Student: A tyrosine sits near the end of this target, a BACK domain-containing protein from Onchocerca, in a mostly helical site rich in leucine and isoleucine.

The target sequence is: MKTMVLVELASQKTDALIQALIIVGSERSIFGGLMARQKIERIAAAKFQDIVQHKLFGSIPPIIFANIISRCDLHIEKEIDVVDAGIAWICQQEKSLISSALVFSRIRSAFLSRGDRNTIQERFKTLPNGEKARILIKYFIFNLN

The starting 63-residue minibinder is: MSEYEEYREVLREALEAFDGGDEEKAREIFARAYADDPEMAEAMFRVFKRFGRIILAALEEIE

Co-folded model of the target and the binder:
Amino acid sequence: MKTMVLVELASQKTDALIQALIIVGSERSIFGGLMARQKIERIAAAKFQDIVQHKLFGSIPPIIFANIISRCDLHIEKEIDVVDAGIAWICQQEKSLISSALVFSRIRSAFLSRGDRNTIQERFKTLPNGEKARILIKYFIFNLN
Amino acid sequence: MSEYEEYREVLREALEAFDGGDEEKAREIFARAYADDPEMAEAMFRVFKRFGRIILAALEEIE
């Protein structure tokens, strides 16, 4: 019953959606059942740009964010939108390299044009505390060995 | 011990297991390192299986 109310509220308001994502990621023993969590992740994929703009976007747990951006029904225009979201996620709240690597491993770099890659490089130059993000871009987006 | 030092040792041990052909040992290494979070353990095992050398290189570069 409570999980159905959480799903219903998440479908109606971005604030409720963000809180639902944080809850299902932090209480996985309770929400380890697949259905409610999968529904909330699906709603987030459908409303991806809304959650990216939210002030608590960086509080979404890494494994939940990674699941969202891995979905084939992710509502984005271009894959560079996912790169931008990953960088914003790191910058809004301190992340470990390990958590960041999980997220960046899900970015489908094969869909990035050369123009997109140039845009990422230029955008990347101006990031404060950008060394971690720079390393992640180098190894995961540009596929260096 | 910092996150990077502890995790670096885990990754090196897992890489040695992969290089020796013992994927199950590598999985056990991650299960032990993330014993309180089995979903994260499996997720990181899969990332490392694909990107382990890259992650190690990134960790060394951050130092």

How does the binder meet that tyrosine?

Tutor: That is target Y139, and binder I54, A57 and A58 rest against it from helix 3. Binder helix 1 lies against target S96, L97 and I98. All structures and binding changes here are computed predictions, not measurements.

Student: What does F51N+I55M in the binder do?

Tutor: It is predicted to bind better and becomes the working design. In helix 3, F51 lay against target S105 and F140, whereas the polar N51 hydrogen-bonds to target Y139. Position 55 trades target A101 for I135 and Y139, plausibly through methionine's longer reach. Binder Y4 also gains contacts, and neither substitution can be credited alone.

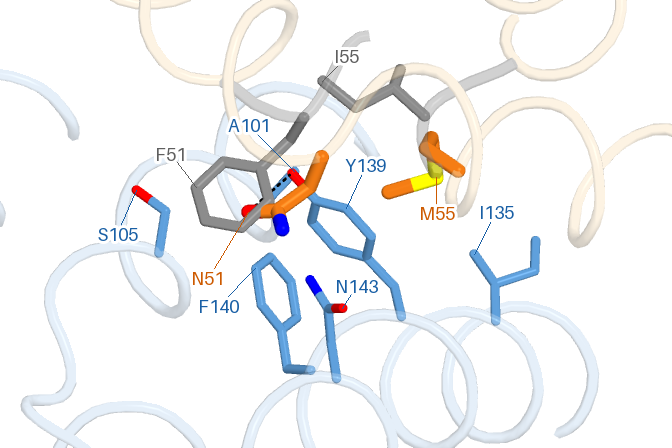
F51N+I55M near target A101, S105, I135, Y139 and F140, with old side chains gray, new ones orange and target residues blue. The close-ups each come from a single predicted structure, whose polar contacts are dashed; the description keeps to bonds found in a majority of the models.

Student: What about E3W+E61R?

Tutor: That is expected to hurt badly. Binder E3, in helix 1, touches target S96 and hydrogen-bonds to the backbone of target L97, while binder E61 forms a salt bridge with target K138. The variant cannot be placed reliably, so I can only infer that a bulky ring and a reversed charge disrupt those pairings.

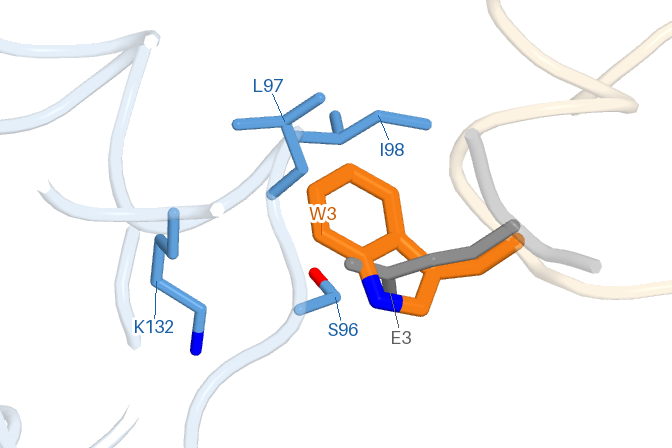
E3W, overlaid on the earlier pose, near target S96, L97, I98 and K132.

Student: How does M55L+L59I fare?

Tutor: It is predicted to diminish binding. I59 sits more firmly against target L97 and I135 than L59 did, but L55 loses target I135, keeping only Y139. Binder E3, M44 and V47 also lose contacts, suggesting that the altered shapes disturb the wider fit.

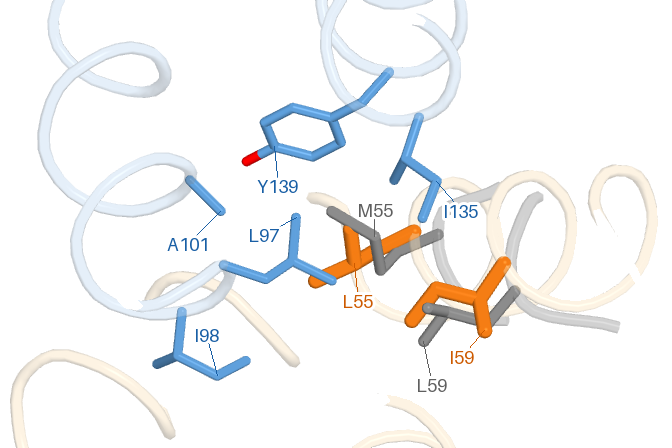
M55L+L59I beside target L97, I135 and Y139.

Student: And E3R+L59I?

Tutor: Binding is predicted to be far worse. Binder L59 only grazed the target, whereas E3 held that backbone hydrogen bond. No dependable pose emerges, but arginine's side chain cannot accept a hydrogen bond as glutamate's does, which may matter.

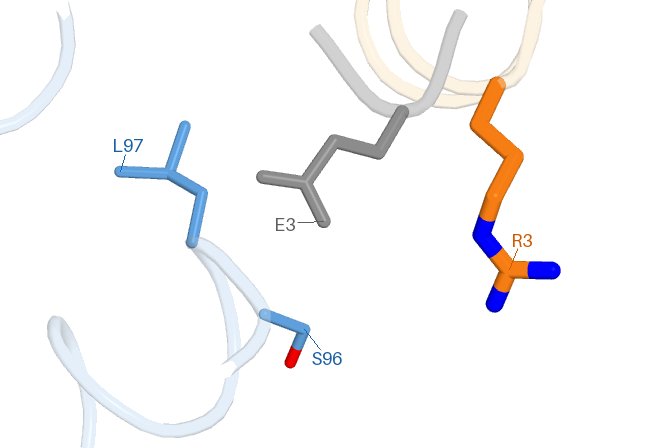
E3R, overlaid on the earlier pose, beside target S96 and L97.

Student: What happens with E3F+V47Y?

Tutor: This pair is expected to hurt greatly, and its placement is uncertain. Phenylalanine cannot make E3's hydrogen bond, and tyrosine may crowd the spot where the small binder V47 meets target L102 and S105.

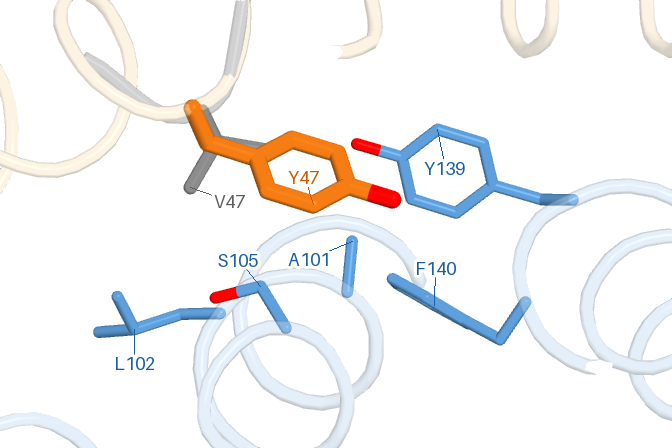
V47Y, overlaid on the earlier pose, near target A101, L102 and S105.

Student: What does M40V+I54K do?

Tutor: It is predicted to boost binding, and both substitutions join the working design. V40 keeps methionine's contacts with target P62 and L102 and adds I98. Binder I54 lay against target Y139 and N143, while K54 just brushes N143 and L144. The binder shifts, bringing its Y7 and M44 onto target F140, though its Y4 and V47 lose some contacts. Compact valine may allow this seating, or lysine's preference for water may encourage it.

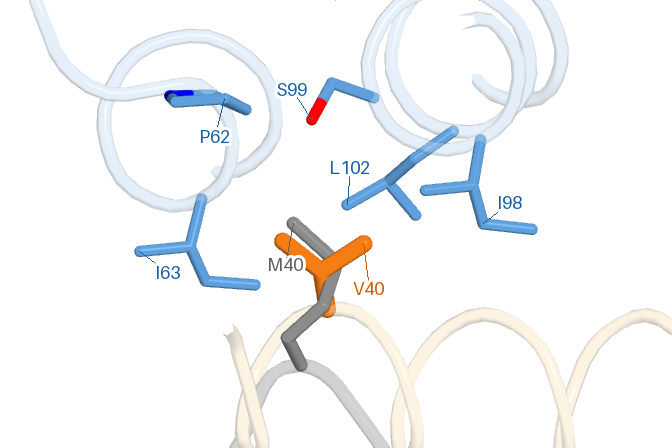
M40V among target P62, I98 and L102.

Student: How about Y34R+A58R?

Tutor: That variant is predicted to bind much worse. In a binder loop, R34 still touches target I98 and adds hydrogen bonds to S96 and S99. Position 58 leaves target Y139 to bond with the backbone of N143. Meanwhile binder V40 loses target I98 and binder M44 loses target F140, so the new polar bonds may be poor payment for hydrophobic packing.

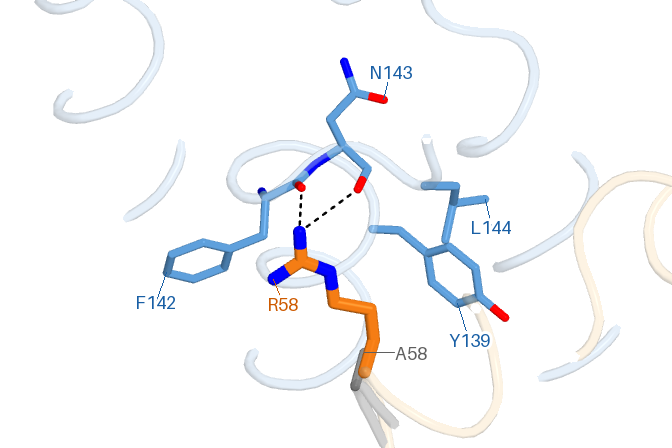
A58R near target Y139 and N143.

Student: And E3S+I62F?

Tutor: It is predicted to diminish binding sharply. The short S3 hardly reaches target L97 and lacks the backbone hydrogen bond. At the end of helix 3, F62 keeps target I135 but exchanges R134 for K132. Binder Y7 also loses target F140. Either substitution could be responsible.

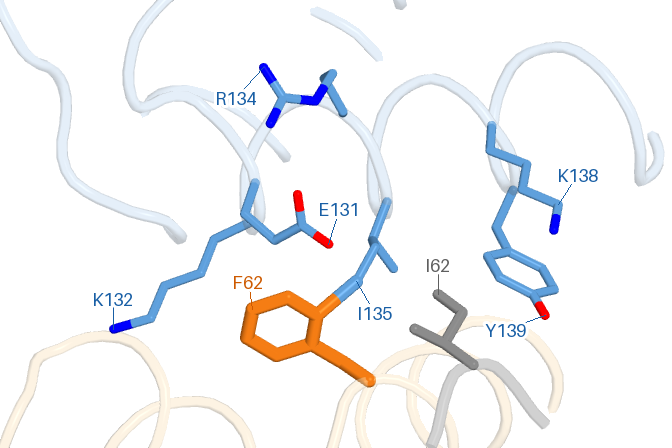
I62F near target K132, R134 and I135.

Student: What comes of Y7L+M44L?

Tutor: It is expected to hurt severely. Binder Y7 covered target L97, I98 and F140, and binder M44 reached target I98, A101, L102 and F140. There is no trustworthy pose to inspect, but two shorter side chains may fail to fill this shared hydrophobic patch.

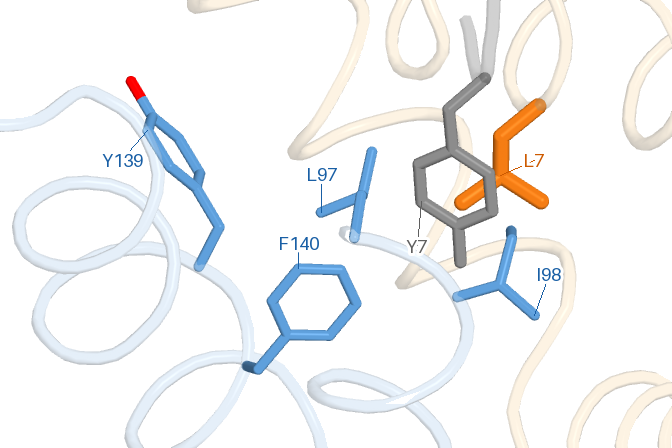
Y7L beside target L97, I98 and F140.

Student: What about M55L+E61K?

Tutor: Predicted binding is about unchanged, so the working design stays. Position 55 loses target F140 and L144, and position 61 loses its salt bridge to target K138. Binder Y7 and M44 also leave F140. A new salt bridge from binder E3 to target K132 might compensate, but the contacts do not fully explain the tolerance.

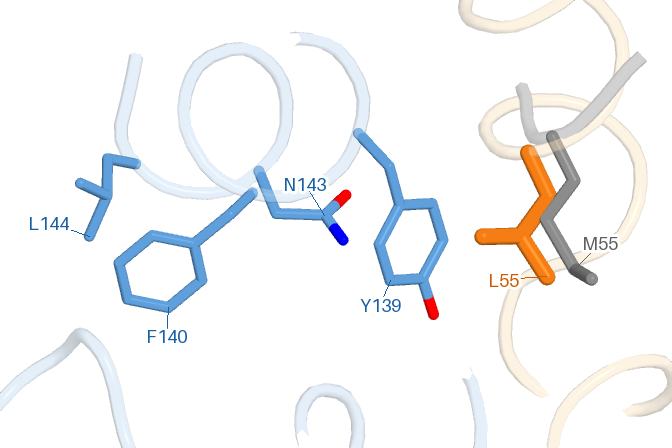
M55L near target F140 and L144.

Student: How does Y4K+I62M do?

Tutor: Far worse binding is predicted. Binder Y4 rested on target E131 and I135, while K4 makes only a salt bridge to E131. M62 keeps target I135 but loses R134. Perhaps an exposed charge pair cannot replace the surface the ring covered.

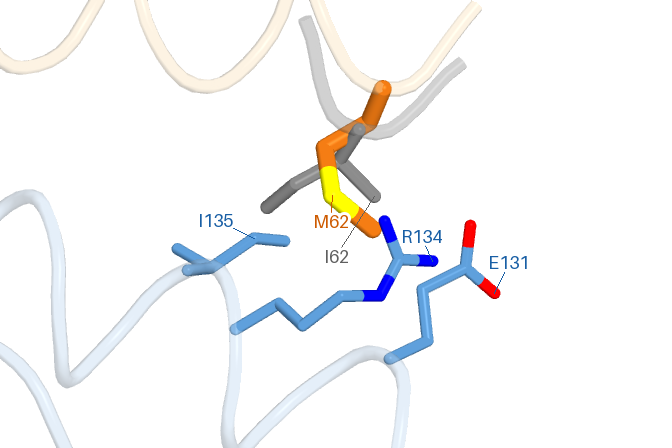
I62M near target E131, R134 and I135, with the old binder overlaid on the new pose.

Student: And N51Y+I62L?

Tutor: This is expected to hurt. Y51 touches target L144 just as N51 did, so its bulk finds no new partner. Position 62 moves from target R134 and I135 to K138 and Y139. Binder Y7 and M44 lose target F140, which may contribute.

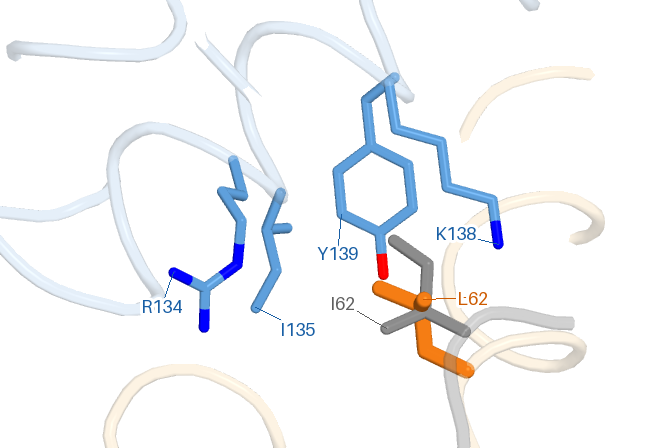
I62L among target R134, I135, K138 and Y139.

Student: What does M44V+K54I do?

Tutor: It is predicted to diminish binding greatly, leaving no reliable pose. K54 had little contact to lose, and isoleucine occupied that position earlier. I suspect valine is too short to span target I98, A101, L102 and F140 as M44 does, though the pair does not isolate that.

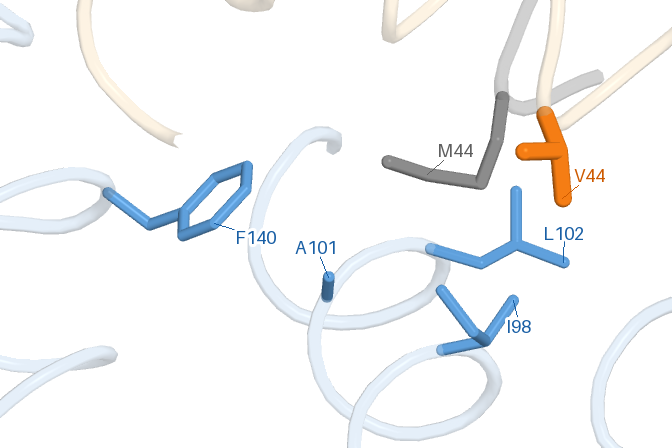
M44V facing target I98, A101, L102 and F140.

Student: What about Y7V+A43N?

Tutor: The variant is predicted to bind far worse. V7 retains target L97 and I98 but misses F140. In helix 3, N43 keeps alanine's contact with target L102, adds I63 and hydrogen-bonds to R106. Yet binder V40 loses target I98 and binder M44 loses F140, so a polar gain again seems to cost packing.

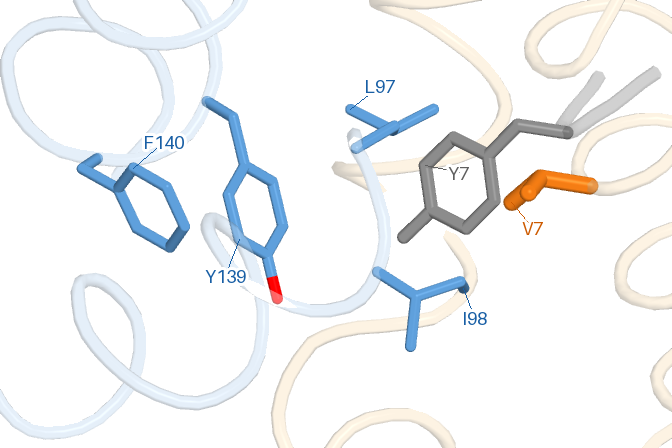
Y7V near target L97, I98 and F140.

Student: How does V40T+M44Y fare?

Tutor: It is expected to hurt a great deal. T40 loses target P62 and I98, keeping L102, while Y44 keeps target I98, A101 and L102 but loses F140. Threonine's hydroxyl probably suits this greasy surface poorly, and a rigid ring may adapt less well than methionine.

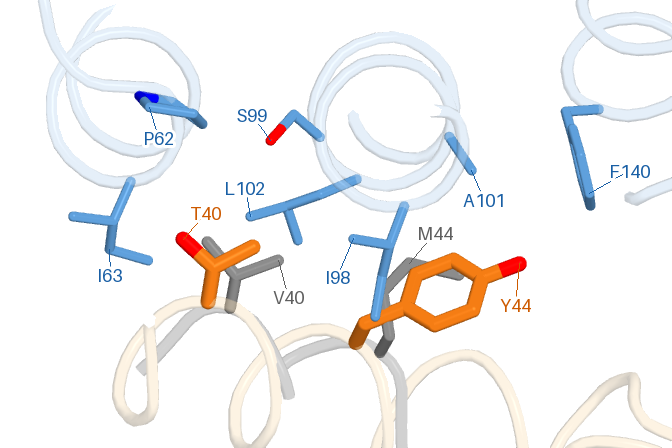
V40T+M44Y near target P62, I98, A101, L102 and F140.

Student: And Y4L+Y7F?

Tutor: This pair is expected to help, and it is carried into the working design. Position 4 moves from target E131 and I135 to L97, while F7 keeps tyrosine's contacts with target L97, I98 and F140. A less polar face on helix 1 plausibly matches these hydrophobic residues better.

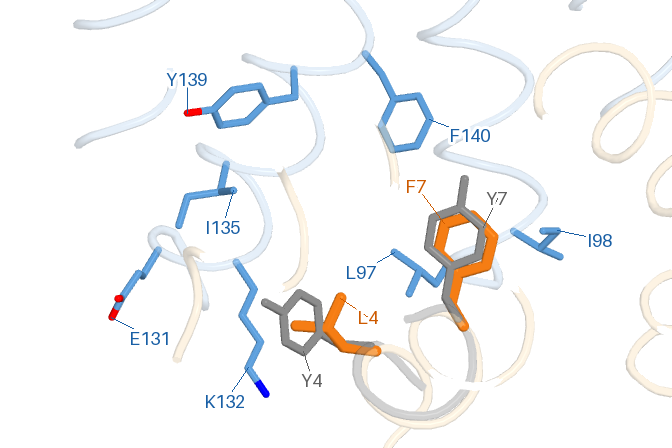
Y4L+Y7F near target L97, I98, E131, I135 and F140.

Student: What happens with F7L+I62M?

Tutor: It is predicted to bind about as well, and the working design is kept. L7 touches only target L97, giving up I98 and F140, while M62 meets target I135 as I62 did. The contacts do not explain why losing the ring costs so little.

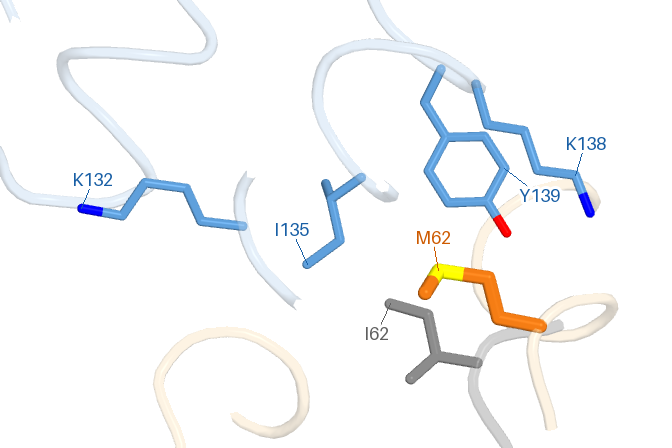
I62M near target K132, I135, K138 and Y139.

Student: Which design is best overall?

Tutor: The one carrying Y4L+Y7F+M40V+F51N+I54K+I55M, which is predicted to bind far better than the start, with a confidently modelled interface.

Its sequence is: MSELEEFREVLREALEAFDGGDEEKAREIFARAYADDPEVAEAMFRVFKRNGRKMLAALEEIE

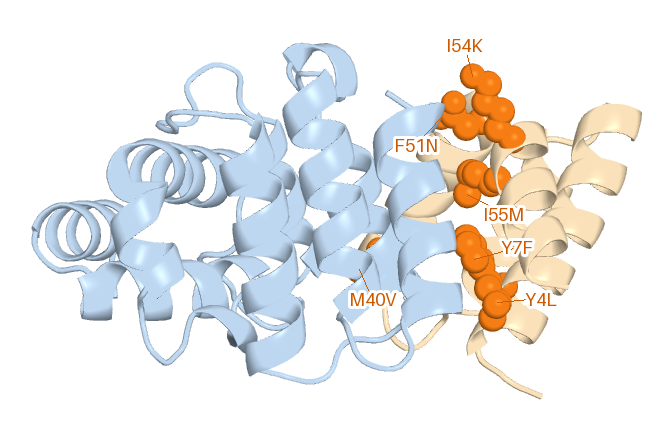
The final complex, with the target pale blue, the binder pale orange and side chains that differ from the start as orange spheres.

Student: So what does this target want from a binder?

Tutor: The predictions favor hydrophobic cover for target L97, I98, L102 and F140, supplied by binder L4 and F7, a compact V40 and a flexible M44. Leucine can also serve at position 7 in at least one setting. They favor binder E3 too, with its hydrogen bond to the target L97 backbone. Around this core, binder E39 pairs with target R37, and the small binder A43, V47 and A58 fit against target L102, S105 and Y139. Binder N51 and M55 meet target L144, and binder I62 meets target I135.

Substitutions come in pairs here, so individual roles remain inferences. Still, every variant replacing binder E3 or M44 is predicted to bind far worse. The predictions favor keeping both, and avoiding larger or more polar side chains that gain a hydrogen bond or salt bridge at the expense of hydrophobic packing.